Q: What is the target, and where is the site?

A: It is a DUF2007 domain-containing protein from Sphingomonadales, possibly just one domain of it. The site spans a helix near its C-terminus, the tail beyond, and the end of an earlier helix with its adjoining loop.

Q: The target sequence is MPLVELVRLPNGAEAELLRGRLESAGVHAVCFDAGMNIAESVGLMIPVRIMVLDEDLGEARALMAEFGAE

The starting antibody Fv is VH: EVQLVESGGGLVQPGGSLRLSCAASGFTLKYGVMHWVRQAPGKGLEWVAGIYLKNGNTYYADSVKGRFTISADTSKNTAYLQMNSLRAEDTAVYYCARLSATSDDLTYYWGQGTLVTVSS VL: DIQMTQSPSSLSASVGDRVTITCRASQFPKFTFKAWYQQKPGKAPKLLIYGASTLQSGVPSRFSGSGSGTDFTLTISSLQPEDFATYYCQQGGNFQWTFGQGTKVEIK

Here is the predicted structure of the unmutated complex.
């Protein structure tokens, strides 16, 4: 089953917290590094992608609303 | 087509008990969160309880905690609200509701409601 | 429990008016999911806006939402006859929902 993007988050700590909440709710989720960490002098944030199984996308999106996640 | 149908409402005396049912069709009641929301006559919406179906975790408004119990029976595709120690302020139309999502949108499904009247 | 206060509780307006309804949560946000509902007598609530500003499919573009933190608003840019109804804000999180007390929009 293919993995699809659920959401992009600004940092890895926030992404790992959401991934953990999804796993605790019984939805398998993984963090993908959606881009390269940009040098501090450029000041860009590289979002982390939370990926879920395609079949779980609907439940995962509904769970984000129930969690109150941004 | 997704539908939610509430049943079990009626007239009951203070201190009595009543069990509401929310029969689901068009999807399997195995995932997601089912909520109960009530509306007293001429008043606003008040959230009552929720159940996360995958793990069975339950959540209650303070006004009903200890008196109401939410549950589900996946073999019957039905959620329940057991209401004990009923009070006059529990008089309301009770809706079951569920948030569901597609790739493009979020949708709330609401039943049509069932009336509970708590009166001597 | 978080308390939600809507302003105003009721209003009278004419077709074509711009209407703004405000919702305020009692605490800076533990819950970030924000939604607006329309309800007509005898009907279940209908979702208009979720995620504070995302318009649900099929809802007219005259409806819009904005805000974050403890305050968020629903705006109807040009009120239509079918918009006379009661509107509720909702905030949700941790599998729990809280509704505002409602705002009744009536014909002037």
């Amino acid at each position: 089953m293919p993995l699809v993007e659920l959401v992009r988050l600004p940092n890895g700590a926030e992404a790992e917290l959401l991934r953990g909440r999804l796993e605790s709710a019984g939805v398998h989720a993984v963090c993908f590094d959606a881009g390269m960490n940009i040098a501090e002098s450029v000041g860009l944030m590289i979002p982390v992608r939370i990926m879920v199984l395609d079949e779980d996308l609907g439940e995962a999106r509904a769970l984000m609303a129930e969690f109150g996640a941004e | 087509e997704v539908q939610l149908v509430e049943s079990g409402g009626g007239l009951v005396q203070p201190g009595g008990s009543l069990r509401l049912s929310c029969a689901a069709s068009g999807f399997t009641l195995k995932y997601g969160v089912m909520h109960w929301v009530r509306q007293a006559p001429g008043k606003g919406l008040e959230w009552v309880a929720g159940i996360y179906l995958k793990n069975g975790n339950t959540y209650y408004a303070d006004s009903v905690k200890g008196r109401f119990t939410i549950s589900a029976d996946t073999s019957k595709n039905t959620a329940y609200l057991q209401m004990n120690s009923l009070r006059a302020e529990d008089t309301a139309v009770y809706y079951c509701a569920r948030l569901s999502a597609t790739s493009d949108d979020l949708t709330y499904y609401w039943g049509q409601g069932t009336l509970v009247t708590v009166s001597s | 429990d978080i308390q939600m206060t809507q302003s105003p509780s009721s209003l009278s307006a004419s077709v074509g008016d711009r209407v703004t309804i405000t919702c305020r949560a009692s605490q800076f946000p533990k819950f970030t999911f924000k939604a607006w509902y329309q309800q007509k007598p005898g009907k279940a609530p209908k979702l208009l806006i979720y995620g504070a500003s995302t318009l649900q499919s099929g809802v007219p573009s005259r409806f819009s939402g904005s805000g974050s933190g403890t305050d968020f608003t629903l705006t109807i840019s040009s009120l239509q006859p079918e918009d006379f109804a009661t509107y509720y804000c909702q905030q949700g999180g941790n599998f729990q929902w809280t509704f505002g007390q409602g705002t009744k929009v009536e014909i002037k």

How should I read the results?

A: All structures and changes in binding are predicted, not measured. Numbering is sequential along each chain. HC and LC mark the antibody's heavy and light chains, and unmarked residues are the target's. Each variant is compared with the parent, the best design so far.

Q: What does HC Y52→R do?

A: This CDR-H2 tyrosine lies against A25 and L63 and hydrogen-bonds to E59 and the A25 backbone. Predicted binding is much weaker with arginine. No reliable pose emerges, but a flexible, charged chain may struggle to replace a ring offering both packing and hydrogen bonding.

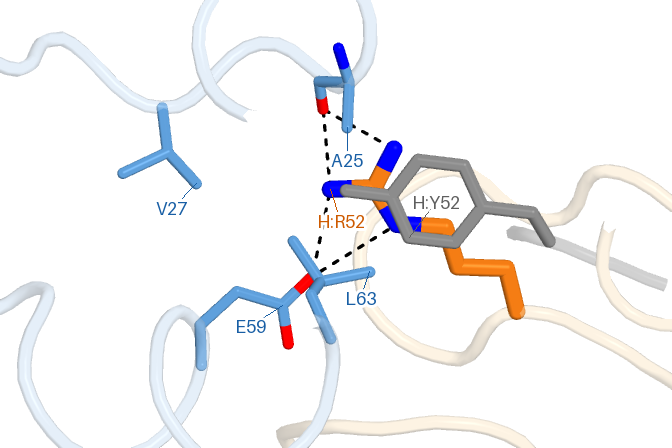
HC Y52→R near A25, V27, E59 and L63, with the old side chain gray, the new one orange and target residues blue. In every panel, a dashed line is a polar contact in that particular model; the text follows the consensus of the predictions, so the two can differ.

Q: And LC N94→W?

A: This CDR-L3 asparagine hydrogen-bonds to R21, while its backbone pairs with those of E66 and F67. The variant is expected to be a much weaker binder. Its pose is uncertain, though a bulky indole could crowd that backbone pairing.

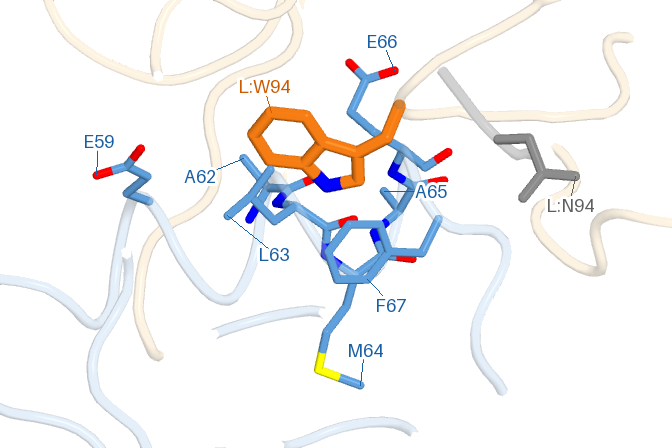
LC N94→W laid onto the parent's pose, near L63, A65, E66 and F67.

Q: What about HC S103→N with LC G93→R?

A: The serine, in CDR-H3, grazes L57 and R61, and the glycine grazes E66, F67 and G68. Predicted binding is about the same, so the parent stays. The asparagine finds no lasting partner and the arginine remains peripheral.

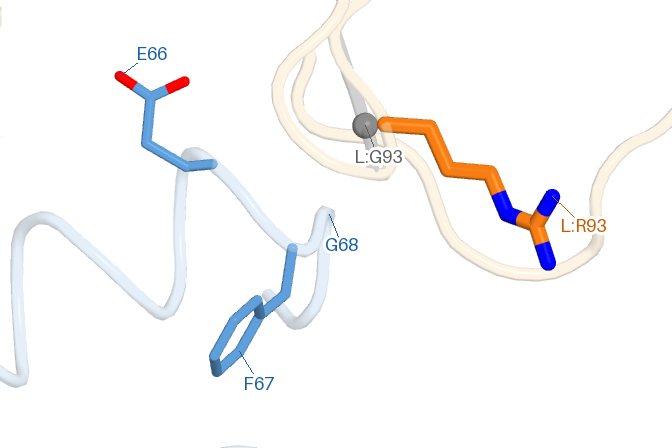
LC G93→R beside E66, F67 and G68.

Q: How do HC Y31→N, HC V33→R and LC F95→N fare together?

A: In CDR-H1, the tyrosine rests on E59 and the valine on E66. The phenylalanine contacts L63, E66 and F67 and pairs with the E66 backbone. Predicted binding is much weaker, and no dependable pose forms. Losing nonpolar packing is a plausible cause, but no single edit can be blamed.

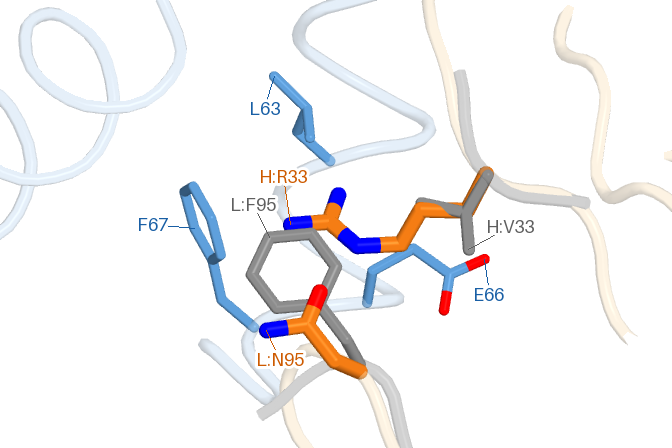
LC F95→N and HC V33→R laid onto the parent's pose, near L63, E66 and F67.

Q: What happens with LC G92→I?

A: This CDR-L3 glycine only brushes A65 and G68. The variant is expected to be a stronger binder and becomes the parent. Isoleucine settles against E66, and LC F33 gains contact with G68. The branched side chain probably fills space that glycine leaves empty.

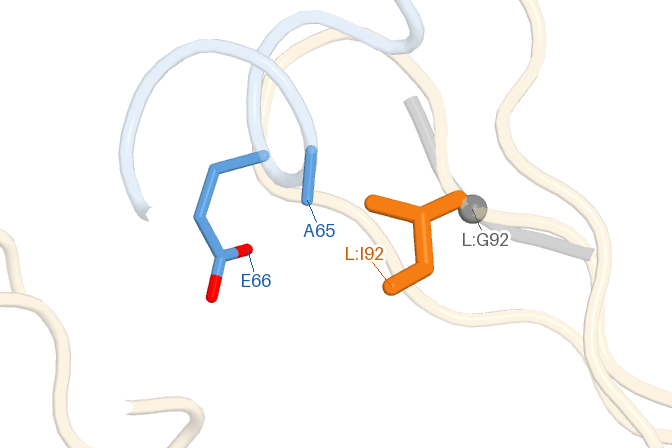
LC G92→I beside A65 and E66.

Q: And HC Y31→S with HC Y52→R?

A: The first tyrosine leans on E59, and the second engages A25, E59 and L63. Predicted binding is weaker. The serine hydrogen-bonds to E59 and HC L99 reaches E66, but the arginine merely skims S24. HC K54 loses its G26 hydrogen bond and E59 salt bridge, and LC F95 leaves L63, suggesting a wider loosening.

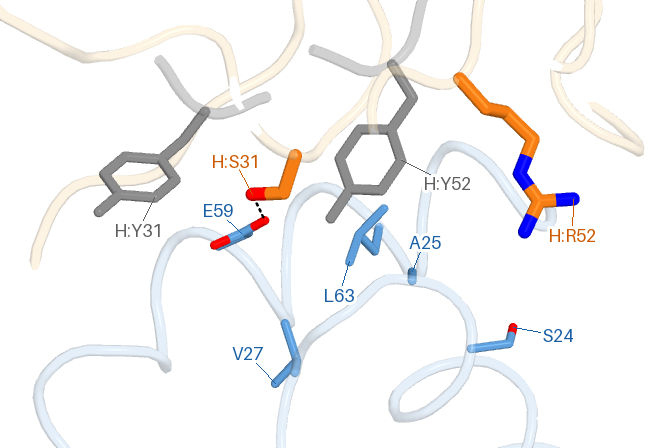
HC Y52→R and HC Y31→S near S24, A25, E59 and L63.

Q: What does HC Y52→R do alone on this parent?

A: The tyrosine still links A25, E59 and L63. This variant is expected to be a weaker binder. Arginine keeps only the A25 contacts, and HC K54 loses its salt bridge. A positive charge near E59 apparently does not guarantee a pairing.

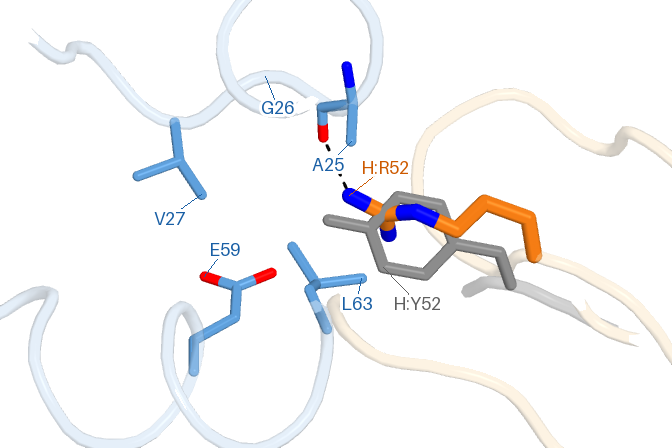
HC Y52→R near A25, G26, E59 and L63.

Q: What about HC S103→Y with LC F31→Y?

A: The serine is marginal to L57 and R61, as the CDR-L1 phenylalanine is to F67 and G68. Predicted binding hardly changes, and neither edit is kept. HC Y103 meets L57, LC Y31 brushes G68, and LC F33 gains a backbone hydrogen bond to E70. These additions at the rim seem to matter little.

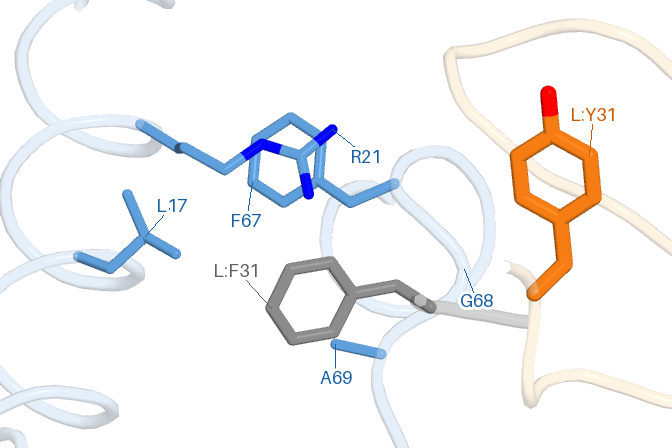
LC F31→Y near R21, F67, G68 and A69.

Q: And HC T102→D, HC L106→W and LC G51→R?

A: The threonine makes a backbone hydrogen bond with R61, the leucine grazes R61, and the CDR-L2 glycine grazes E70. Predicted binding stays level, leaving the parent in place. Tryptophan covers R61 and A65, but neither new charge finds a salt bridge. HC D102 and HC D105 lack the earlier R61 bonds and HC A101 leaves G58, so gains and losses may cancel.

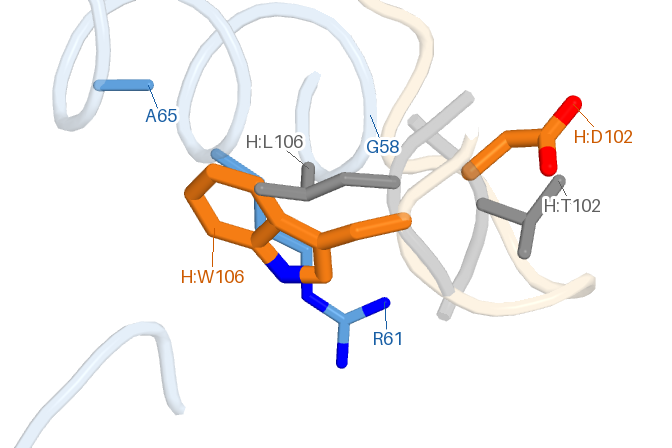
HC L106→W and HC T102→D near G58, R61 and A65.

Q: How does HC Y31→S fare with LC N94→D?

A: The tyrosine rests on E59, and in this parent the asparagine makes only its backbone bonds to E66 and F67. Predicted binding is stronger, and both edits carry forward. Aspartate preserves those bonds and forms a salt bridge with R21, while serine hardly reaches E59. The charge pair is a likely contributor, though the edits are not separated.

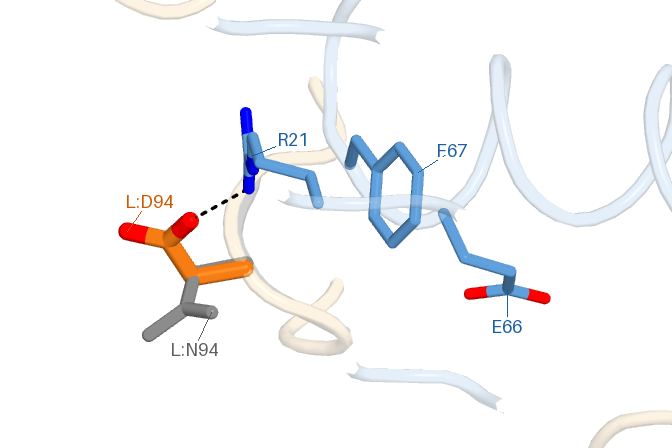
LC N94→D beside R21, E66 and F67.

Q: What about HC L53→P?

A: This CDR-H2 leucine has no steady contact with the target. Predicted binding is essentially unchanged, so the edit is dropped. Proline makes no contact either. HC K54 loses its G26 hydrogen bond while LC F31 gains contact with G68, perhaps an even trade.

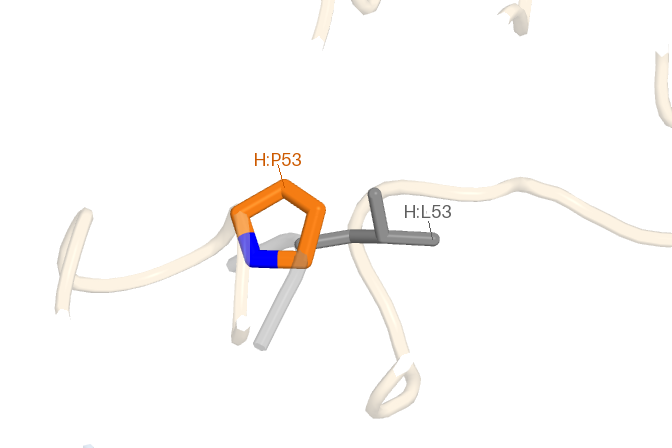
HC L53→P, with no target residue close enough to draw.

Q: And HC Y52→R on the present parent?

A: The tyrosine holds A25, E59 and L63 as before. The variant is expected to be a much weaker binder. Arginine retains A25 but misses the other two. That probably contributes, although the contacts do not explain why the drop is larger than on the previous parent.

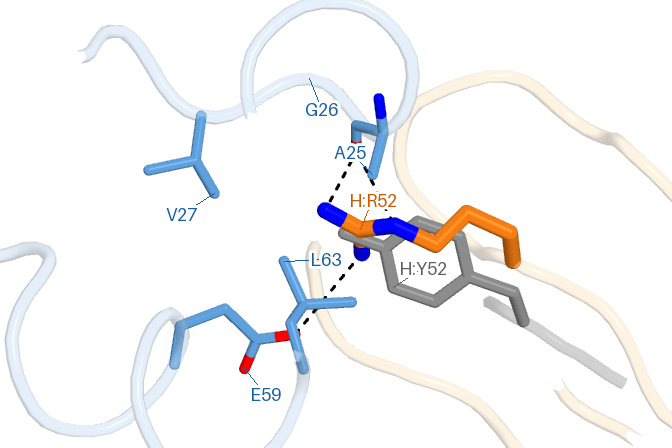
HC Y52→R beside A25, G26, E59 and L63.

Q: What if HC Y52→R comes with LC T32→S?

A: The tyrosine has those same partners, and the CDR-L1 threonine pairs backbone to backbone with G68. Predicted binding is much weaker. LC S32 keeps that bond and HC S31 moves against E59, but arginine only skims S24 and A25, making it the likelier cause.

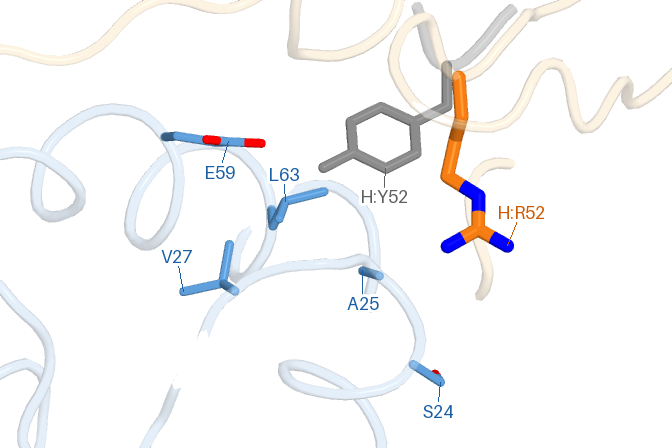
HC Y52→R near S24, A25, E59 and L63.

Q: What about HC D104→T, LC F33→S and LC G93→K?

A: The aspartate grazes R61, the phenylalanine lies against A65, G68 and E70, and the glycine brushes E66, F67 and G68. This variant is expected to be a stronger binder and becomes the parent. Serine stays against A65 and G68 and hydrogen-bonds to the backbones of A65 and E70. Threonine remains marginal, and lysine sits near the like-charged R21. The serine's bonds may outweigh that repulsion, but the credit belongs to the set.

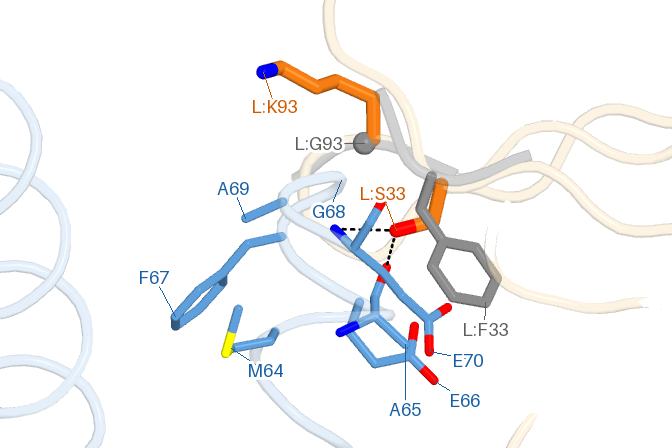
LC F33→S and LC G93→K near A65, E66, G68 and E70.

Q: And HC L29→I, HC Y52→R and LC S33→F?

A: The leucine has no lasting contact, the tyrosine engages A25, E59 and L63, and the serine bonds to the A65 and E70 backbones. Predicted binding is about equal, and the parent stands. Isoleucine stays clear of the target, while phenylalanine trades the serine's bonds for backbone pairing with G68.

Here arginine bonds to the A25 backbone, touches L63 and forms a salt bridge with E59. Reaching all the tyrosine's partners may be why it is tolerated. Nearby, HC N55 bonds to the S24 backbone, HC A101 meets A62, and HC K54 loses its G26 bond.

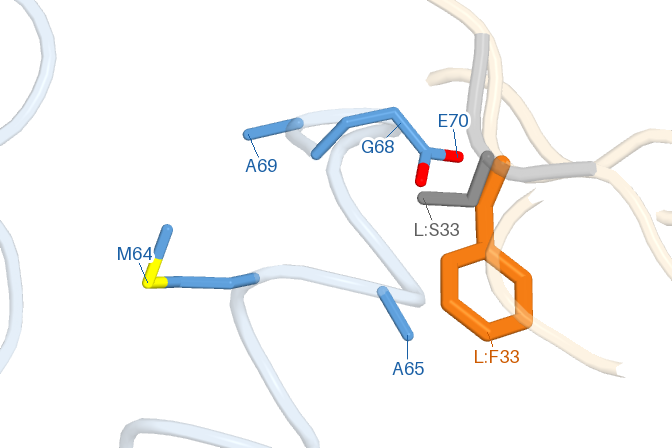
LC S33→F near A65, G68 and E70.

Q: What does HC N55→V do?

A: This CDR-H2 asparagine only brushes S24. Predicted binding is much the same, so valine is not kept. It rests against A25, probably too small a contact to matter.

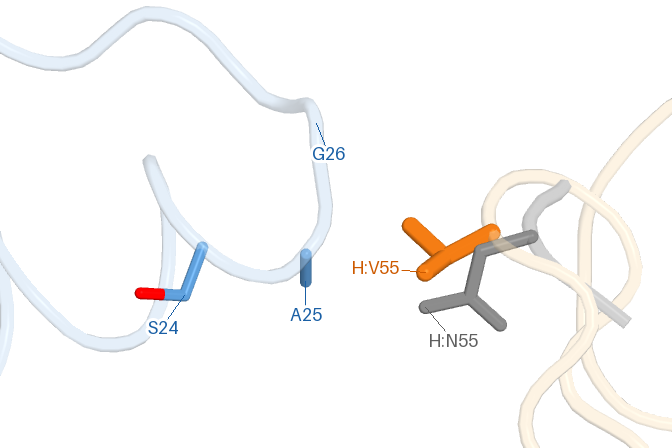
HC N55→V beside S24, A25 and G26.

Q: What about HC T104→D, LC S33→N and LC Q56→A?

A: The threonine grazes R61, the serine bonds to the A65 and E70 backbones, and the CDR-L2 glutamine has no steady partner. Predicted binding is weaker. Aspartate remains marginal and alanine makes no contact. Asparagine touches A65 and pairs with the G68 backbone but lacks the serine's bonds. That loss may contribute, though phenylalanine also lacks them in a variant that holds level.

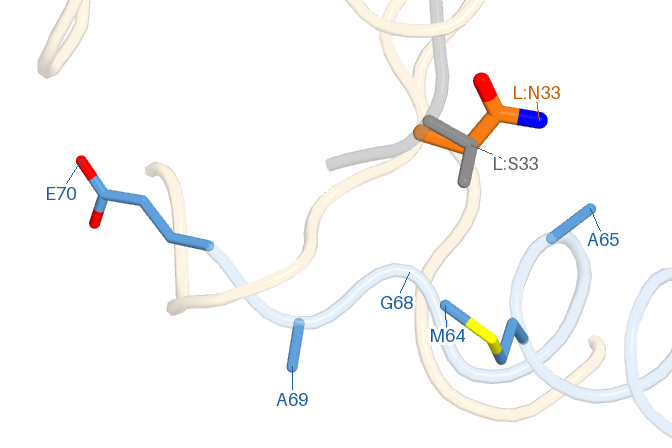
LC S33→N near A65, G68 and E70.

Q: Which design is best overall?

A: It carries HC Y31→S and D104→T with LC F33→S, G92→I, G93→K and N94→D. It is expected to be a much stronger binder than the start, with moderate confidence in the modelled interface.

Its sequence is VH: EVQLVESGGGLVQPGGSLRLSCAASGFTLKSGVMHWVRQAPGKGLEWVAGIYLKNGNTYYADSVKGRFTISADTSKNTAYLQMNSLRAEDTAVYYCARLSATSTDLTYYWGQGTLVTVSS VL: DIQMTQSPSSLSASVGDRVTITCRASQFPKFTSKAWYQQKPGKAPKLLIYGASTLQSGVPSRFSGSGSGTDFTLTISSLQPEDFATYYCQQIKDFQWTFGQGTKVEIK

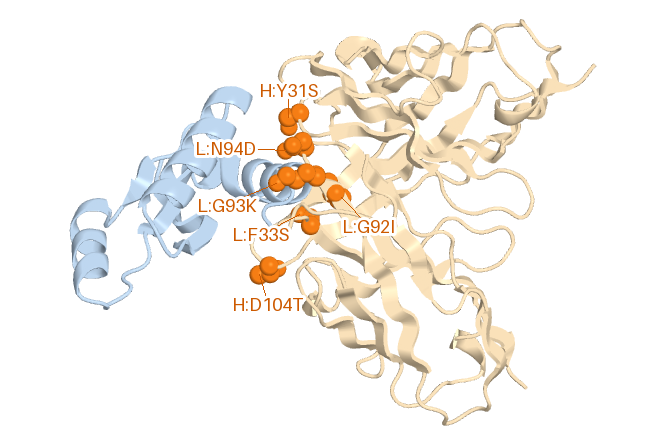
The whole final complex, with the target pale blue, the binder pale orange and side chains that differ from the start as orange spheres.

Q: What does this target want from a binder?

A: The predictions favor enclosing E66, with hydrogen bonds from HC H35 and LC W97 and nonpolar packing from HC V33, HC L99, LC F95 and LC I92. Only the isoleucine improves predicted binding as a lone edit. They favor tyrosine at HC 52 to span A25, E59 and L63, with HC K54 pairing with E59 and CDR-H3 holding R61 through backbone bonds.

Within combinations, they favor aspartate at LC 94 facing R21 and a small hydroxyl side chain at LC 33 for the A65 and E70 backbones. They disfavor tryptophan at LC 94, making HC 33 and LC 95 polar while also changing HC 31, and arginine at HC 52, which at best breaks even. Extra contacts at the rim bring little predicted gain.